# Mutating a minibinder against a Bacillus exosporium leader peptide

Target, exosporium leader peptide from Bacillus: MNNCKNNGLSAVPCPVPQTSVTPILQGPPGPPGPPGPGAIESAFRANKTTVQPITAITVETVIFEDELFDFNNEYDGSTTFVPKQEGVYQINSNIVFAPNTGDSYFVRFNMVINGVVVATDLSSNNIATTSFTLATIYGLNPGDNVNIQIFSSVGGTAAFLTGQESSSFSAARFPFTSPIP

Starting binder: LLDILKEHSEYMASDLEGLPPTPESQSIIAKAKRLIRQIEAADPNDAAEVQEIMEIWGDIVKQYFSYKNNN

Predicted starting complex, target first:
């Protein structure tokens, strides 16, 4: 009954046909609708709170122990982010490496997805403490394993500089507004 | 692991090749290139072979940085 007819026994407001833009005195937009199907929030952040010994010439997975939040239970509390939803994710990590020696050395910080290095921050002529940052946008599938690895030509420690949450691993899924190809 | 060691060996050789040659730098380049061939032929599941490669690589890295710091 879209013609706005009121009969005397049933005061049903007539819906106005929506044939054009509402008047220029349009009120504010309504509240956002509920999330769509499959639009579960997906984000986590974990900080490193312990000093992690690193063995020379070894690929080691970095441990981020202090989970600040994990909205979809996708971080294992130790090393690995496992998304439950397909999507495009912002993935970030940063760390500090301190060598046990005064010698020049190589060191690299890798983002690893299913055992494959997808991003690297490396330093090829260091003698002092080095800091690293990785940030990438990457398409992930449910069940992918995302972790952070370090390799150094010398022994040392993976840690943080000042005891602040300066070393972290985080990811967040972008919301869909268009189909992903 | 072996892919990382190969990559750094290639880097060390290429970096030194971009400098004026000396007997020491040519020796390091040769060692790095020989190790690259050894890595390419290696079985990554042979722990003893991997350990040998790691030790050779570590020695080359020490020679490389000693050369770079003195030249």
């Amino acid at each position: 009954m879209n013609n706005c007819k009121n009969n005397g026994l049933s005061a049903v407001p007539c819906p106005v046909p929506q044939t054009s833009v509402t008047p220029i005195l349009q009120g504010p937009p309504g509240p956002p609708g509920p999330p769509g199907p499959g639009a579960i929030e997906s984000a986590f952040r974990a900080n490193k709170t312990t000093v992690q010994p690193i063995t020379a010439i070894t690929v080691e997975t970095v441990i981020f122990e202090d989970e600040l939040f994990d909205f979809n239970n996708e971080y294992d509390g130790s090393t690995t982010f496992v998304p439950k939803q397909e999507g495009v994710y912002q993935i970030n990590s940063n760390i500090v490496f301190a060598p046990n020696t005064g010698d020049s050395y190589f060191v690299r910080f890798n983002m690893v997805i299913n055992g494959v290095v997808v991003a690297t921050d490396l330093s090829s002529n260091n003698i002092a403490t080095t800091s690293f940052t990785l940030a990438t946008i990457y398409g992930l599938n449910p069940g992918d394993n995302v972790n952070i690895q370090i390799f150094s030509s010398v022994g040392g420690t993976a840690a943080f500089l000042t005891g602040q949450e300066s070393s972290s691993f985080s990811a967040a899924r972008f919301p869909f507004t268009s189909p992903i190809p | 692991l072996l892919d990382i060691l190969k990559e750094h060996s290639e880097y060390m050789a290429s970096d030194l090749e971009g400098l004026p040659p000396t007997p020491e730098s040519q020796s390091i380049i040769a060692k790095a290139k020989r190790l690259i061939r050894q890595i390419e032929a290696a079985d990554p599941n042979d722990a003893a072979e991997v350990q040998e490669i790691m030790e050779i690589w570590g020695d080359i890295v020490k020679q490389y940085f000693s050369y770079k710091n003195n030249n």

All structures and binding changes described here are computed predictions, not measurements.

## 1. L5Q

In the L5Q candidate, the binder's predicted hold on the target is far weaker. Binder Leu5, in helix 1, rests against target Phe151, and with glutamine there the model cannot place the binder reliably. A polar amide is probably a poor substitute for leucine beside an aromatic ring. The starting design remains the incumbent.

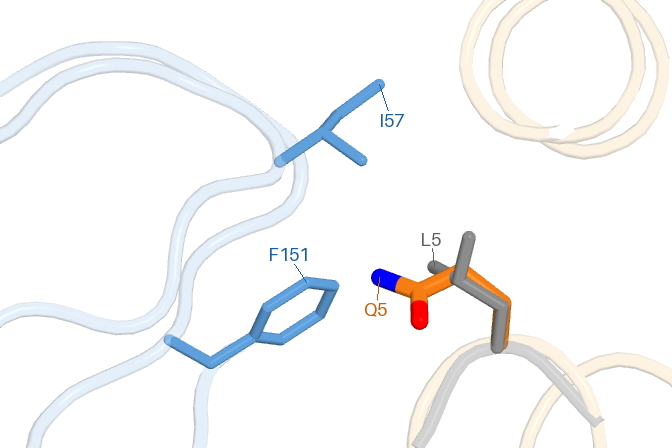
L5Q laid onto the earlier design's pose near target Ile57 and Phe151, with the old side chain gray, the new one orange and target residues blue. Throughout, dashed lines are the polar contacts of just the one model drawn; some don't hold up in repeat predictions, and the text doesn't count them.

## 2. F65N

When you put F65N into the binder, predicted affinity falls sharply. Binder Phe65, in helix 3, lies against target Ser104, Tyr105, Phe106 and Asn125. The asparagine candidate has no dependable docking position, which suggests that a small polar side chain cannot cover this patch. The mutation is dropped.

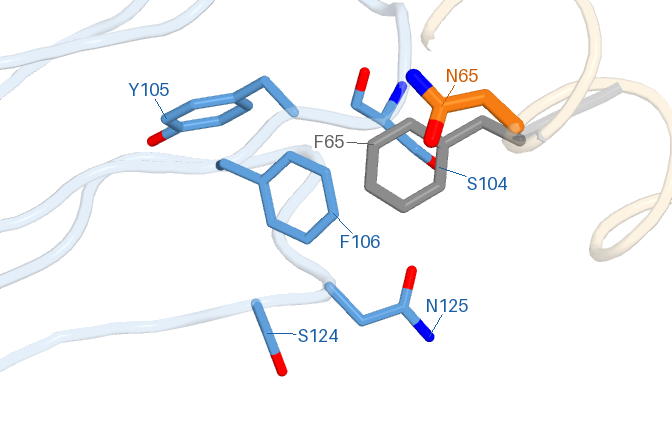
F65N laid onto the earlier design's pose, with target Ser104, Tyr105, Phe106, Ser124 and Asn125.

## 3. F65L

Applied to this binder, F65L is predicted to be highly detrimental to binding. Leucine keeps the position hydrophobic, yet the binder's placement again becomes uncertain. Taken with F65N, this implies that the patch around target Phe106 needs the size or flat face of the binder's Phe65 ring. The incumbent stays.

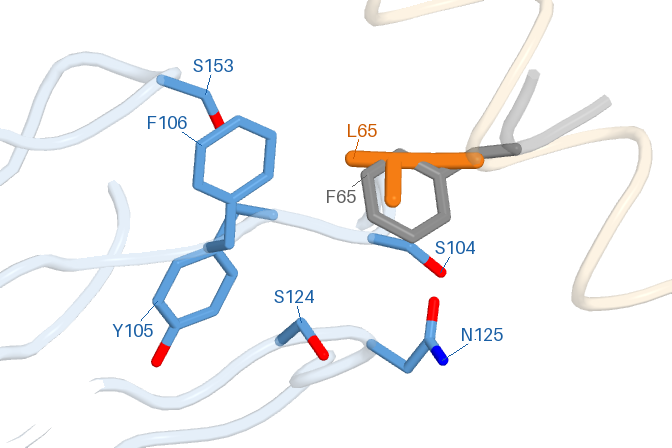
F65L beside target Ser104, Tyr105, Phe106, Ser124, Asn125 and Ser153.

## 4. H8G

Per the model, binding after H8G moves downward relative to the incumbent. Binder His8, in helix 1, touches target Phe106 and hydrogen-bonds to target Arg108. Glycine has no side chain and makes no lasting contact. The lost interactions are the likely cause, perhaps along with glycine's tendency to loosen helices. The candidate is set aside.

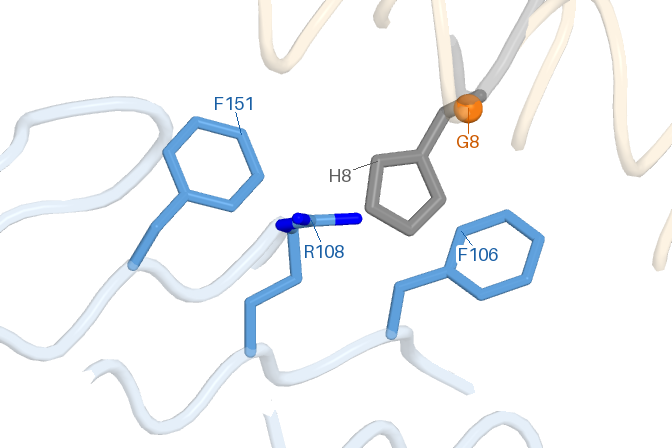
H8G with target Phe106, Arg108 and Phe151.

## 5. H8D

Candidate H8D shows a large loss in computed affinity. Where binder His8 engages target Phe106 and Arg108, aspartate leaves the model with no trustworthy arrangement of the complex. An acid could in principle pair with the arginine, but a short, charged group probably sits badly against the neighboring phenylalanine. The incumbent is unchanged.

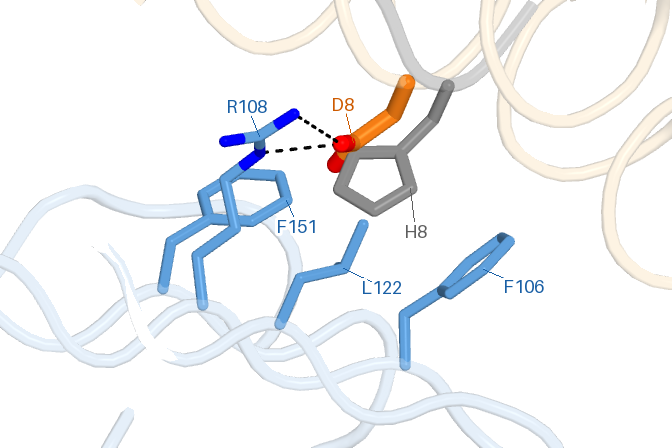
H8D with target Phe106, Arg108, Leu122 and Phe151.

## 6. M54K

Owing to M54K, the modelled complex strengthens. Binder Met54, in helix 3, leans on target Ile57. Lysine keeps that contact and adds a hydrogen bond to the backbone of the same residue. The gain plausibly comes from combining a hydrocarbon stem, which packs much as methionine does, with an amino tip that can donate to a carbonyl. This candidate becomes the incumbent.

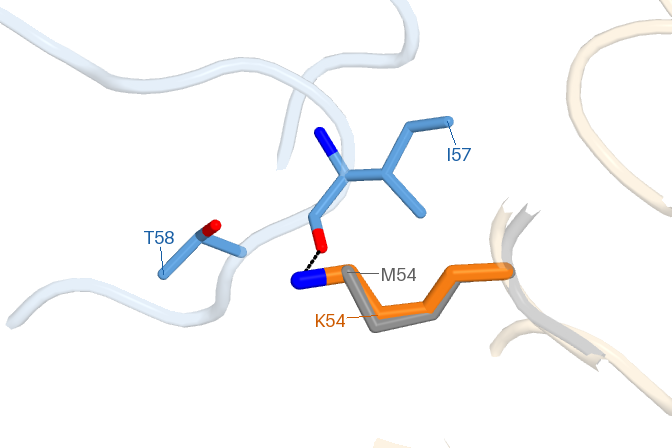
M54K next to target Ile57 and Thr58.

## 7. Y64H

With Y64H, the binder's grip on the target is expected to be much weaker. Binder Tyr64, in helix 3, sits against target Phe106, whereas histidine finds no stable contact. Binder Tyr11, Met12 and Val61 also lose touch with Phe106, so the tyrosine appears to support a cluster spanning helices 1 and 3. The mutation is not kept.

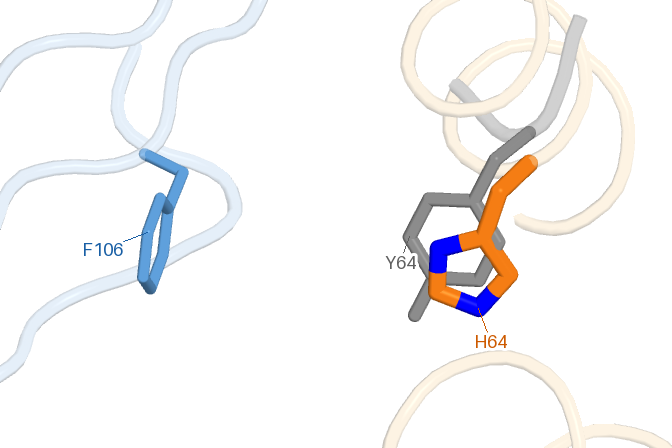
Y64H beside target Phe106.

## 8. I4E

Putting I4E into the binder lowers predicted affinity. Binder Ile4, in helix 1, lies against target Arg108 and Phe151. Glutamate retains both contacts and adds a salt bridge to Arg108 and a hydrogen bond to target Asn110, while binder His8 gains contact with Phe151.

These contacts do not explain the loss. One possibility is that stripping water from a partly buried carboxylate costs more than the new bonds repay. The incumbent keeps Ile4.

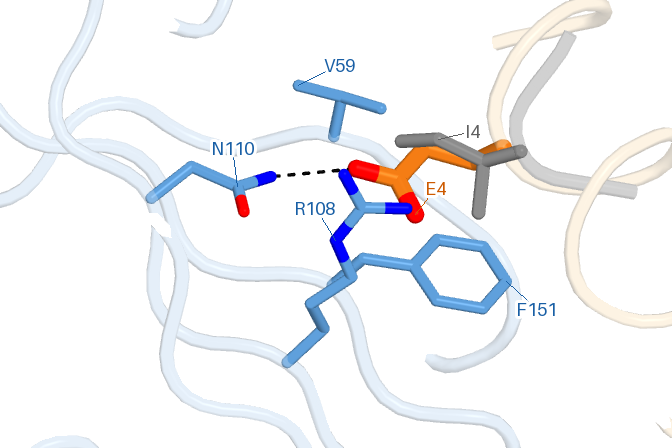
I4E among target Val59, Arg108, Asn110 and Phe151.

## 9. L1K

L1K is predicted to be severely harmful to binding. In the incumbent, Leu1 sits in the binder's N-terminal loop and touches target Val59 and Phe151. Lysine keeps only the Val59 contact. Leucine's branched, nonpolar end probably covers this hydrophobic spot better than a flexible, charged chain can. The candidate is discarded.

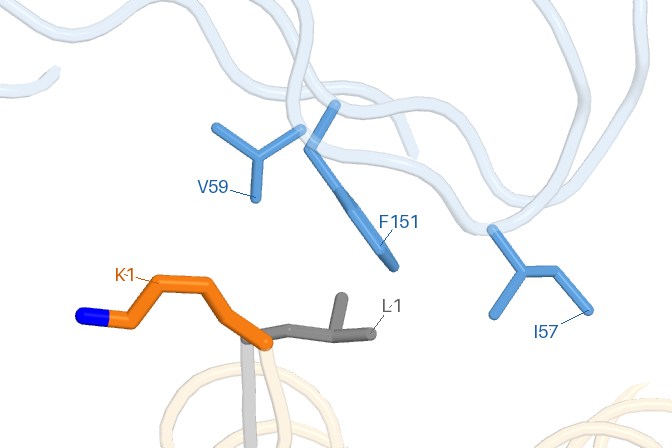
L1K near target Ile57, Val59 and Phe151.

## 10. Y64W

Relative to the incumbent, modelled binding moves steeply downward after Y64W. Tryptophan fails to keep the contact that binder Tyr64 makes with target Phe106, and binder Tyr11, Met12 and Val61 again come away from that ring. Since a smaller and a larger aromatic residue cause the same losses, the cluster seems to depend on tyrosine's particular fit. Tyr64 stays.

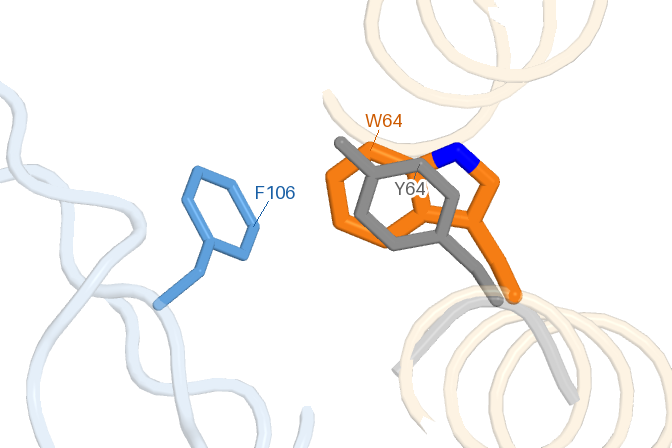
Y64W beside target Phe106.

## 11. E7D

Candidate E7D shows essentially no change in predicted affinity. Binder Glu7, in helix 1, forms a salt bridge with target Arg108, and aspartate preserves it despite being one carbon shorter. The charge appears to matter more than the exact reach, perhaps because arginine is long and flexible. With no clear gain, the incumbent retains Glu7.

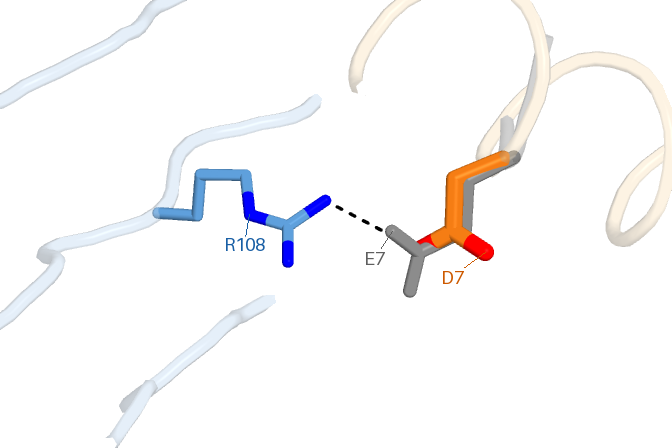
E7D with target Arg108.

## 12. E7R

As a result of E7R, the complex is predicted to weaken. The salt bridge from binder Glu7 disappears, and a positive charge now lies close to target Arg108. Attraction presumably gives way to repulsion, which agrees with the tolerance for aspartate at this position. The mutation is not carried forward.

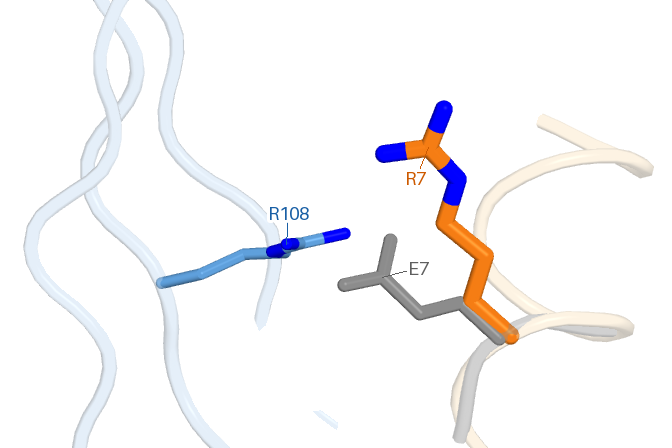
E7R with target Arg108.

## 13. D15S

In the D15S candidate, the binder's computed hold on the target is about the same. Neither binder Asp15, in helix 1, nor the serine replacing it makes a persistent contact with the target, so removing this charge likely changes little at the interface. The incumbent stands.

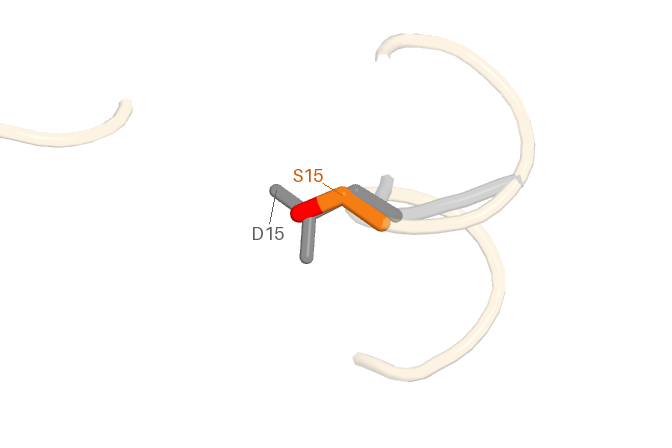
D15S, with no target residue near enough to be drawn.

## 14. H8Y

When H8Y goes into the binder, predicted affinity rises. In the incumbent, binder His8 touches target Phe106 and Leu122 and hydrogen-bonds to target Arg108. Tyrosine gives up Leu122, keeps the Phe106 contact and the hydrogen bond, and also presses against target Arg108 and Phe151.

The larger ring seems to link both target phenylalanines while still offering a polar group. That reading also fits the losses with glycine and aspartate, which have no ring. H8Y joins M54K in the new incumbent.

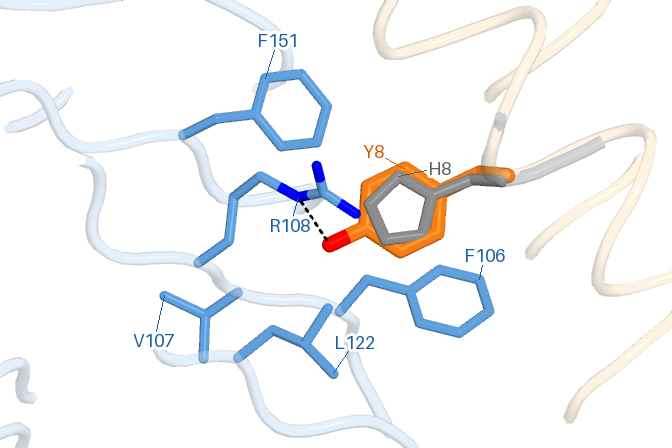
H8Y among target Phe106, Val107, Arg108, Leu122 and Phe151.

## 15. N69H

Applied to the incumbent, N69H is predicted to be roughly neutral for binding. Binder Asn69, in helix 3, hydrogen-bonds to target Ser104 in the starting design but only grazes it in the incumbent. Histidine makes no consistent contact, and there is apparently little to lose. Asn69 is retained.

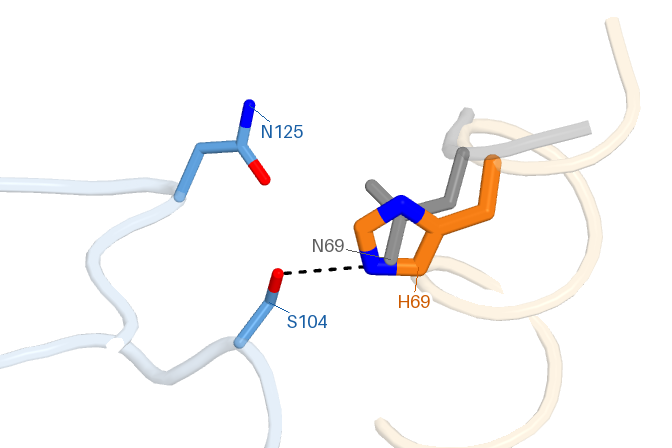
N69H near target Ser104 and Asn125.

## Final design

The best design carries M54K and H8Y, and is predicted to bind far better than the starting binder, with a confidently modelled interface.

Final sequence: LLDILKEYSEYMASDLEGLPPTPESQSIIAKAKRLIRQIEAADPNDAAEVQEIKEIWGDIVKQYFSYKNNN

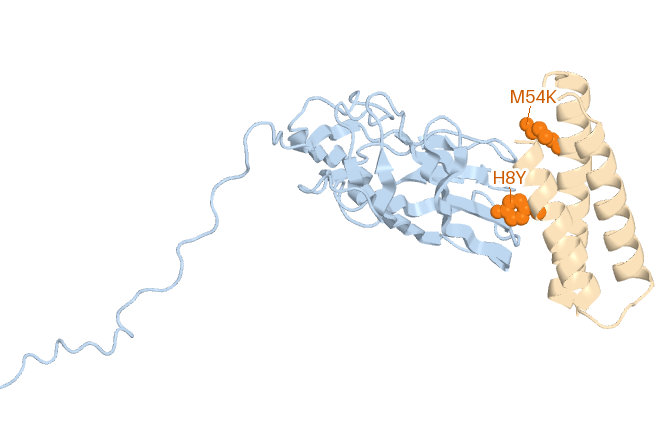
The whole final complex, with the target pale blue, the binder pale orange and the side chains changed by H8Y and M54K as orange spheres.

## What the predictions favor

The predictions favor a binder that covers target Phe106 and Phe151 with closely fitting aromatic and nonpolar side chains. Binder Tyr11, Met12, Val61, Tyr64 and Phe65 gather around Phe106, while binder Leu1, Ile4 and Leu5 cover Phe151. Binder Tyr8 and Trp57 reach both rings. Tyr11, Met12, Trp57 and Val61 are never mutated, so their importance is inferred from contacts alone.

The favored polar interactions leave this packing intact. Binder position 8 does best with tyrosine, a ring that also hydrogen-bonds to target Arg108. Position 7 suits either acidic residue as a partner for that arginine. Position 54 benefits from lysine, which both rests on target Ile57 and bonds to its backbone. Binder positions 15 and 69 tolerate the substitutions tried.

In the binder, the predictions argue against polar or charged replacements at positions 1, 4 and 5, small residues without a ring at 8, and a positive charge at 7. They also disfavor resizing the ring at 64 or removing the ring at 65. Extra bonds alone do not ensure better predicted binding, as I4E shows: both gains come from side chains that keep the central hydrophobic contacts and add to them.